Designing a nanobody against an acyl-CoA thioester hydrolase

The target was an acyl-CoA thioester hydrolase from Alphaproteobacteria, or possibly one domain of it. The site spanned helices, neighbouring strands and a loop, and mixed hydrophobic side chains with polar and charged ones.

Target sequence: MTGPVSFETARLTRRVAQPGDIDALGHVNNAVYVTWVQDAGVEHWFAVAPDAVKARVHWVCLRHEVDYREPVLEGEEVEVRTWLGRVSGPRFDRHVDVRKPGAKRFSCRAVTTWLMLESATGRPLRVGDDVLEAFGLVPSGHRV

Starting nanobody: EVQLVESGGGLVQAGGSLRLSCVASGINGRLKFVAWYRQPPGNERDWVATIYGSLEFYADSVKGRFTVSRDNAKNTLYLQMNSLEPEDTATYYCWDNNFPIWGQGTLVTVSS

Numbering runs sequentially along each chain, not by an antibody scheme. All structures and outcomes below came from predicting the complex and scoring its interface, and none was checked by experiment.

The first design made the swap P100N in the binder's CDR3. The starting nanobody could not be placed reliably on the target, so Pro100 had no contacts to assign. The design was inferior by the score and was dropped. Its placement was also uncertain, leaving no structural explanation.

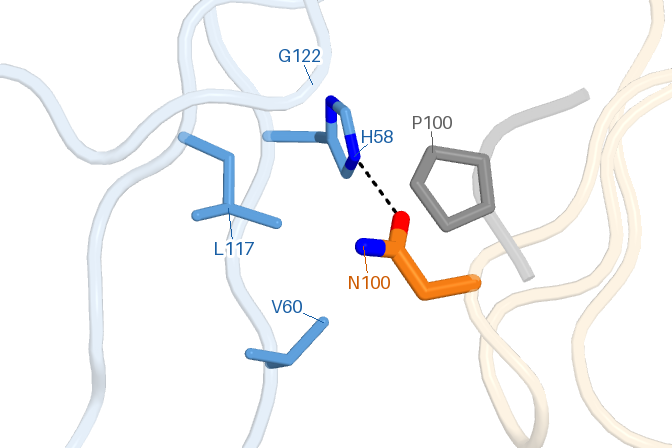
P100N near target His58, Val60 and Leu117, with the old side chain gray, the new one orange and target residues blue. In every panel, a dashed line is a polar contact in that particular model; the description keeps to bonds found in a majority of the models.

The next design, again built on the start, made R30G in CDR1, where Arg30 likewise had no assignable partner. Computed binding went up sharply, and this became the best design so far. The nanobody now settled into a defined position, although Gly30 made no consistent contact with the target. The benefit was probably indirect, perhaps from removing a bulky charge or letting the loop bend differently.

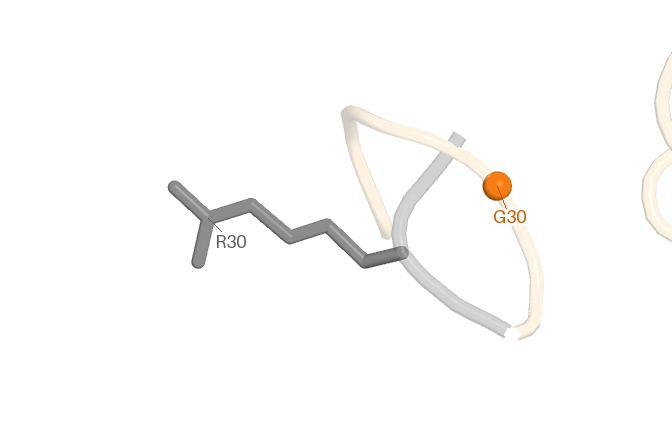
R30G, with no target residue close enough to be drawn.

With Gly30 carried forward, F57L changed a CDR2 ring that rested against target Val42, Glu43 and Phe46. The design came out far behind in the prediction and was discarded. The complex became uncertain again. Leucine is hydrophobic too, so the loss suggested that the broad, flat shape of the ring mattered.

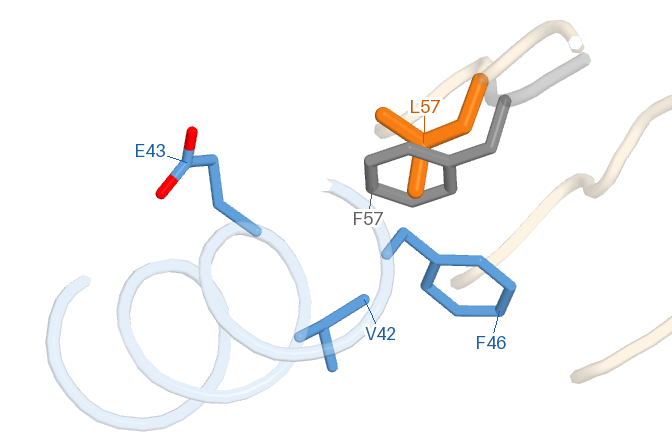
F57L beside target Val42, Glu43 and Phe46.

L55F+F57Y changed that same ring along with binder Leu55, which lay against target Asp39. The design was superior by the score, and both swaps were kept. Tyr57 leaned on target Phe46, while Phe55 only grazed target Asp39. Binder Tyr52 gained packing and a hydrogen bond with that aspartate. Binder Phe33 traded target His58 for Phe46, and binder Asn97 lost its hydrogen bond to the histidine. Better seating of Tyr52 may have supplied the gain, but neither swap was tested alone.

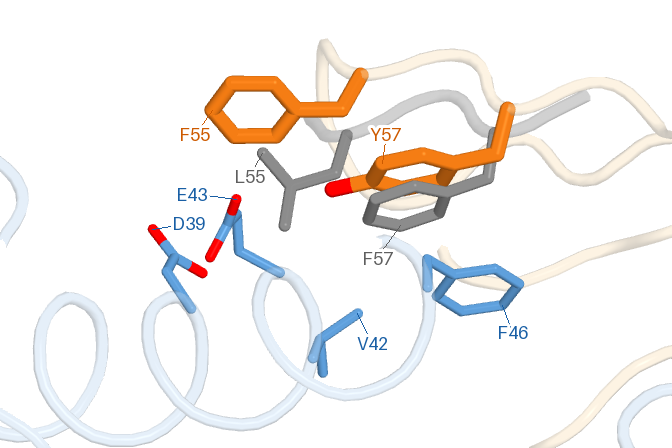
L55F+F57Y with target Asp39, Val42, Glu43 and Phe46.

Next came F33W+P100L. In CDR1, Phe33 touched target Val42 and Phe46, while binder Pro100 only brushed target His58. The pair came out far ahead in the prediction and became the best design so far. Trp33 lay against target Val42 and Trp114, and Leu100 reached target Val60 and Leu117. Target His58 gained a hydrogen bond from binder Tyr37 and packing from binder Trp102, which gave up their contacts with target Ala55 and Ser119, respectively. The larger side chains plausibly buried more hydrophobic surface, though the credit could not be divided between them.

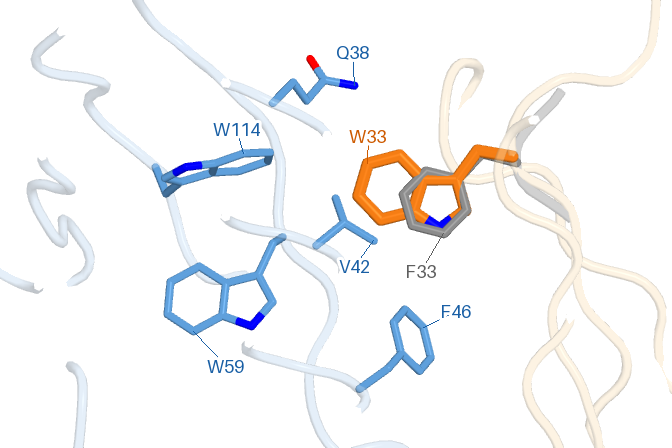
F33W among target Gln38, Val42, Phe46, Trp59 and Trp114.

On that background, T50G+A59K altered two CDR2 residues: Thr50, which sat against target Phe46, and Ala59, at the edge of target Asp51. Computed binding went down steeply, and neither swap was kept. No dependable placement remained. Glycine may have removed useful packing, or lysine may have been too long despite the opposite charge nearby.

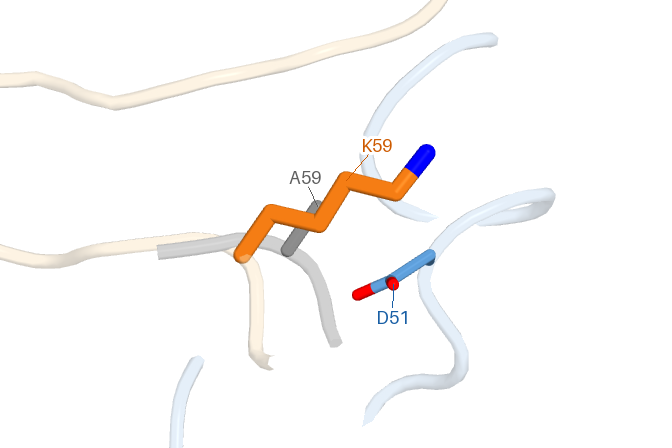
A59K next to target Asp51.

A59R+N97D changed the same alanine together with CDR3 Asn97, which hydrogen bonded to the backbone of target Trp59. This design was far inferior by the score and was set aside. Arg59 hardly reached target Asp51. Asp97 lost the hydrogen bond and only skimmed target His58, Trp59 and Val60. Binder Trp102 left target His58, while binder Tyr52 picked up target Gln38. Asparagine's side chain can donate a hydrogen bond and a charged aspartate's cannot, which may explain part of the loss.

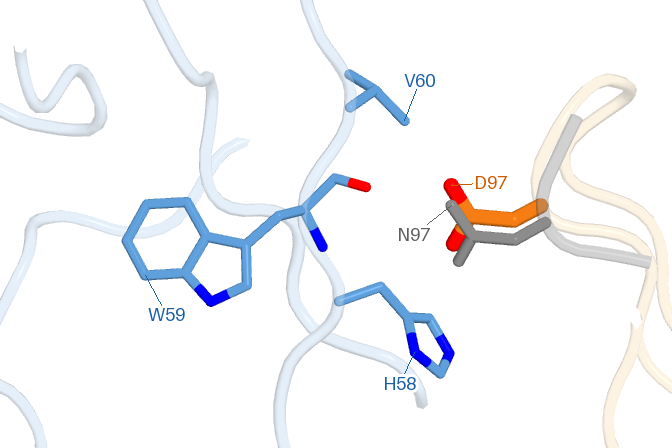
N97D alongside target His58, Trp59 and Val60.

Y52W+L100I replaced binder Tyr52, which hydrogen bonded to target Gln38 and Asp39 and lay against Asp39 and Val42. It also replaced the leucine covering target Val60 and Leu117. The design fell far behind in the prediction and was dropped. Its contacts could not be read with confidence. Tryptophan lacks the tyrosine hydroxyl and isoleucine branches closer to the backbone, so either could have spoiled the fit.

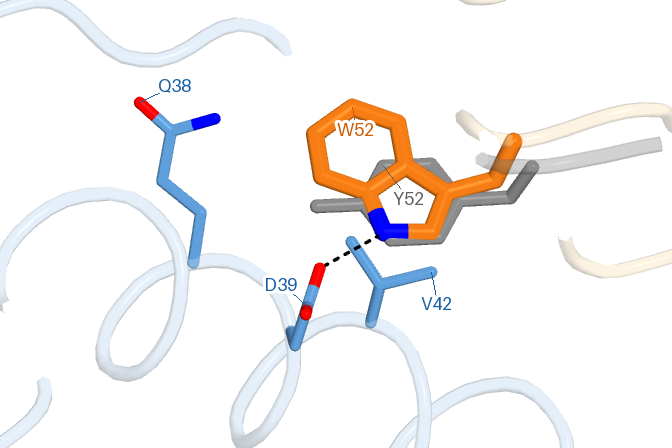
Y52W facing target Gln38, Asp39 and Val42.

L100A changed only the leucine on target Val60 and Leu117. Computed binding went down, so leucine stayed. Ala100 had no lasting contact with the target, presumably because a methyl group was too short to reach this hydrophobic patch. That supported a contribution from Leu100 in its own right.

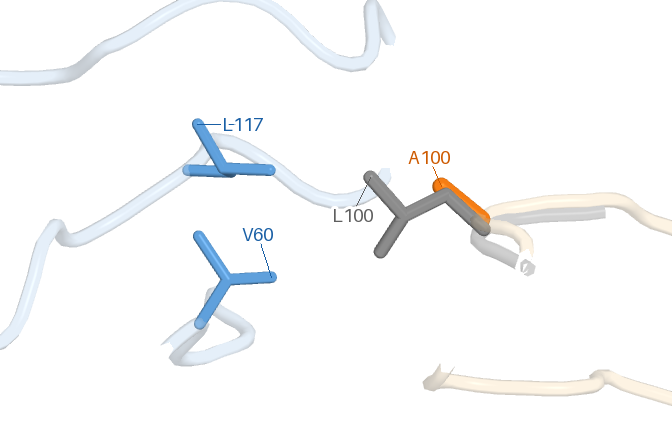
L100A with target Val60 and Leu117.

N97W replaced the asparagine bonded to the backbone of target Trp59. The result was far inferior by the score and was not kept. The nanobody no longer had a clear position, and a likely reading was that a bulky ring could not stand in for a small amide against the strand.

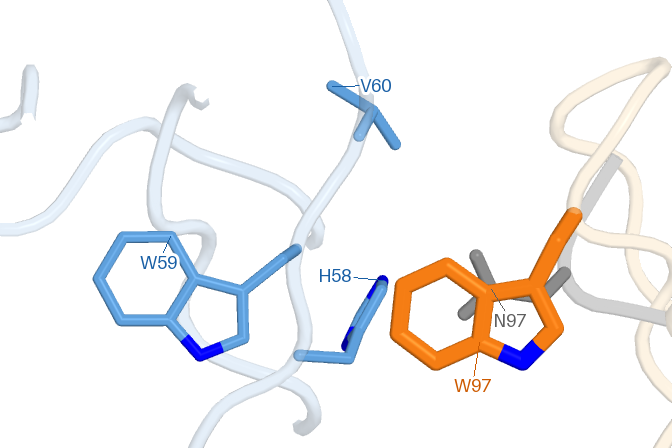
N97W near target His58, Trp59 and Val60.

F55Y+Y57R changed binder Phe55, in light contact with target Asp39, and binder Tyr57, which leaned on target Phe46. Computed binding dropped a long way, and the pair was rejected. The model gave no trustworthy arrangement. Losing the ring at position 57 was a reasonable suspect given F57L, though the added hydroxyl at 55 could not be cleared.

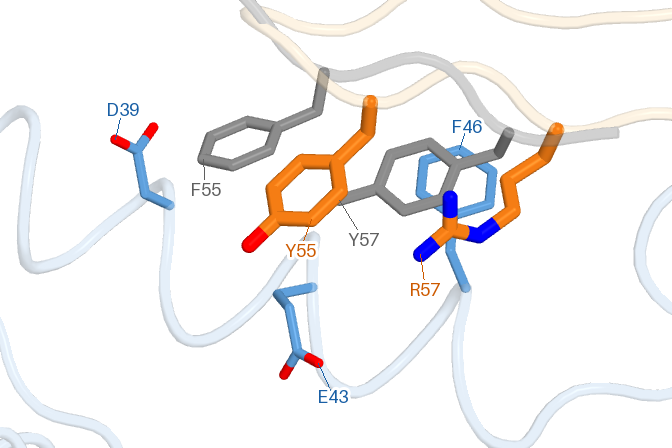
F55Y+Y57R beside target Asp39, Glu43 and Phe46.

Y57S+L100M exchanged the tyrosine on target Phe46 and the leucine on target Val60 and Leu117. In the prediction it came out far behind the best design so far, which stood. The placement was again unreliable. Serine offers little packing surface and methionine is more flexible than leucine, so both patches may have suffered.

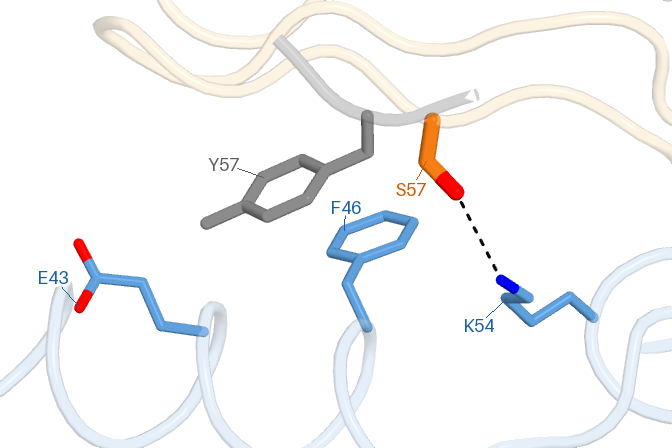
Y57S with target Glu43, Phe46 and Lys54.

Y57V changed the tyrosine on target Phe46 by itself. It was inferior by a wide margin in the score and was discarded. Val57 still touched Phe46, and binder Phe55 even gained contacts with target Glu43 and Phe46, so the contacts alone did not explain the drop. As with leucine, an aliphatic side chain seemed a poor substitute for a ring.

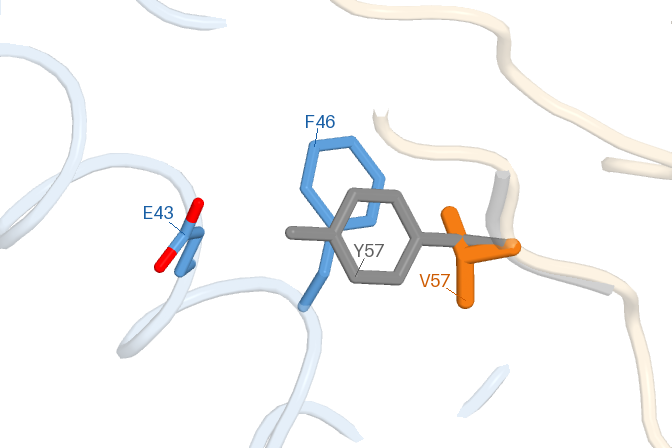
Y57V next to target Glu43 and Phe46.

W33T+W95Y replaced two binder tryptophans: Trp33, against target Val42 and Trp114, and CDR3 Trp95, against target His58. Computed binding went down heavily, and both tryptophans were retained. Thr33 made no regular contact, whereas Tyr95 both touched and hydrogen bonded to His58. Binder Tyr37 and Trp102 lost their hold on that histidine, with Trp102 moving to target Ser119, and binder Leu100 lost target Val60. The new hydrogen bond apparently could not make up for these losses.

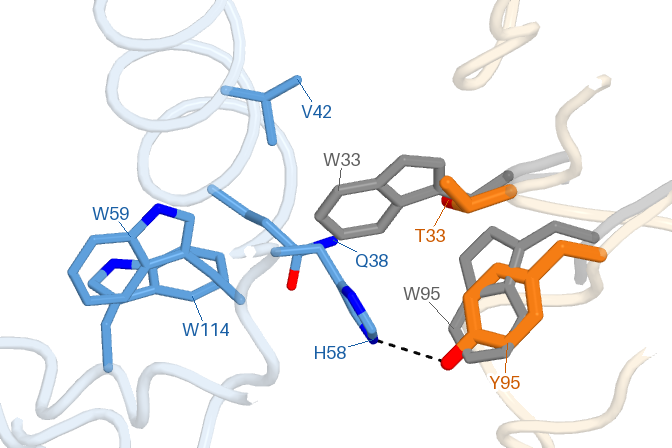
W33T+W95Y among target Gln38, Val42, His58, Trp59 and Trp114.

Y57I+A59I put isoleucine in place of the tyrosine on target Phe46 and the alanine bordering target Asp51. It came out far behind in the prediction and was dropped. Each isoleucine lay against the corresponding target residue, and binder Trp33, Glu44 and Phe55 gained target Gln38, Ala120 and Glu43, respectively. However, binder Tyr37 lost its hydrogen bond to target His58, and binder Trp47 and Leu100 lost target Asp51 and Leu117. The branched side chains may have nudged the interface into a poorer fit.

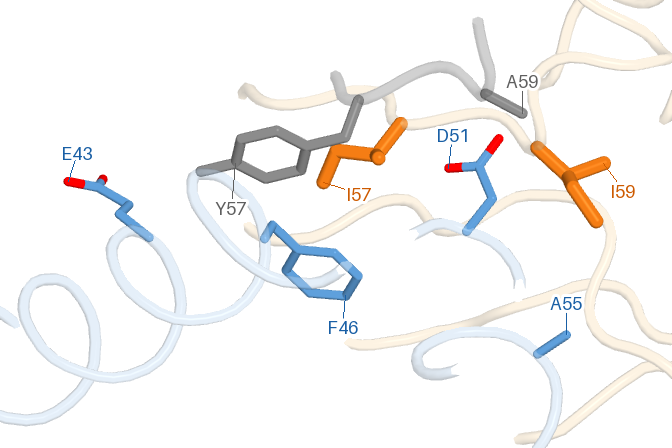
Y57I+A59I with target Glu43, Phe46, Asp51 and Ala55.

Y52G+Y57G removed the CDR2 side chains that met target Gln38, Asp39 and Val42 on one side and Phe46 on the other. The design was inferior by the score and was not carried forward. Neither glycine held a contact, and the nanobody shifted. Its Trp33 left target Trp114, hydrogen bonded to target Asp39 and touched Glu43. Binder Tyr37 moved its hydrogen bond from target His58 to the backbone of Lys54, and binder Trp47 lost target Ala55. This resettling may explain why the loss was milder than with Y57V alone.

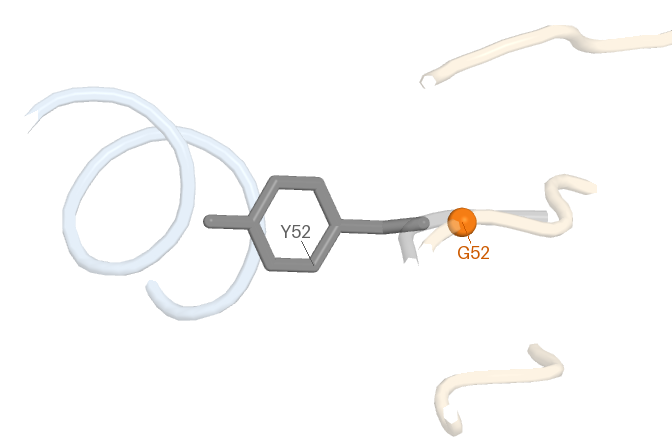
Y52G, with the old binder laid onto the new pose and no target residue near enough to be drawn.

A59E changed only the alanine at the edge of target Asp51. Computed binding went down sharply, so alanine stayed. Glu59 pressed against the aspartate, bringing negative charges together. Repulsion probably contributed, but size may also have mattered, since the paired swaps with positive or hydrophobic residues here had lost heavily too.

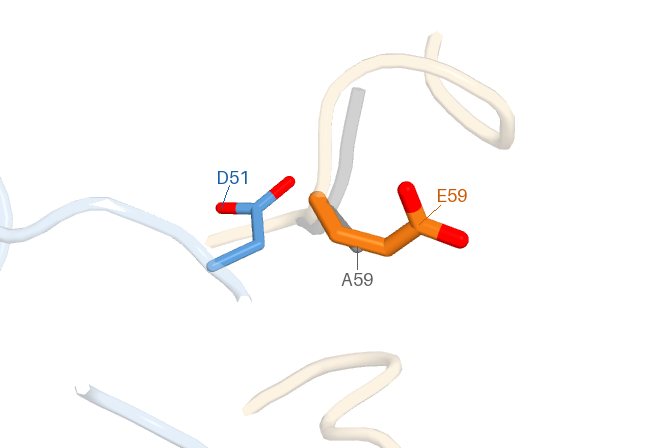
A59E beside target Asp51.

Y52F+A59L took the hydroxyl off the tyrosine bonded to target Gln38 and Asp39 and enlarged the alanine near target Asp51. The design was far inferior by the score and was rejected. No convincing complex emerged. Lost hydrogen bonds, crowding at binder position 59, or both could have been responsible.

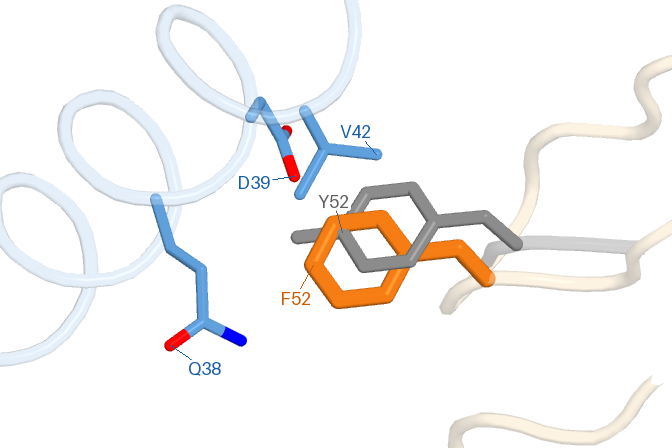
Y52F facing target Gln38, Asp39 and Val42.

The best design overall was R30G+F33W+L55F+F57Y+P100L. It came out far ahead of the start in the prediction and had a confidently modelled interface.

Final sequence: EVQLVESGGGLVQAGGSLRLSCVASGINGGLKWVAWYRQPPGNERDWVATIYGSFEYYADSVKGRFTVSRDNAKNTLYLQMNSLEPEDTATYYCWDNNFLIWGQGTLVTVSS

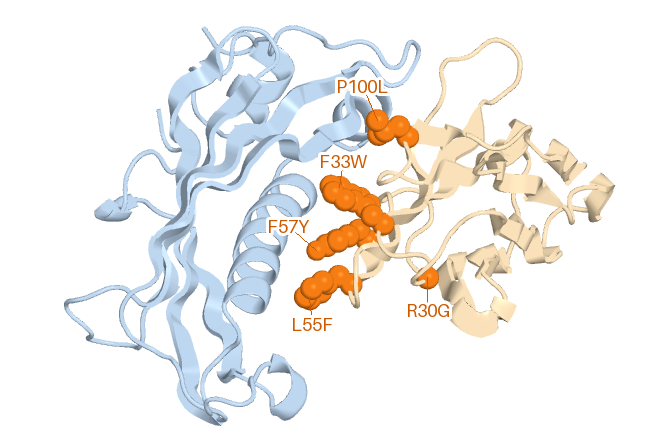
The whole final complex, with the target pale blue, the binder pale orange and side chains that differ from the start as orange spheres.

Along the target's helical surface, the predictions favored aromatic side chains. Binder Tyr57 covered target Phe46 together with binder Thr50 and Trp47, and that framework tryptophan also met target Asp51, Lys54 and Ala55. Binder Tyr52 offered a ring to target Val42 and hydrogen bonds to Gln38 and Asp39, while binder Trp33 bridged target Val42 and Trp114. Positions 33, 50 and 52 were only changed in pairs, so their individual roles remained inferences.

Along the strands, the predictions favored a small amide at binder position 97 for the backbone of target Trp59, and leucine at 100 to reach target Val60 and Leu117. Binder Tyr37, Trp95 and Trp102 gathered around target His58. Outside the direct contacts, glycine was strongly preferred to arginine at binder position 30.

The changes to avoid in the binder, by these predictions, were a nonaromatic residue at 57, a bulky ring or possibly an acid at 97, and a short side chain at 100. Position 59 fared best as alanine, with the clearest evidence against putting a glutamate there beside target Asp51.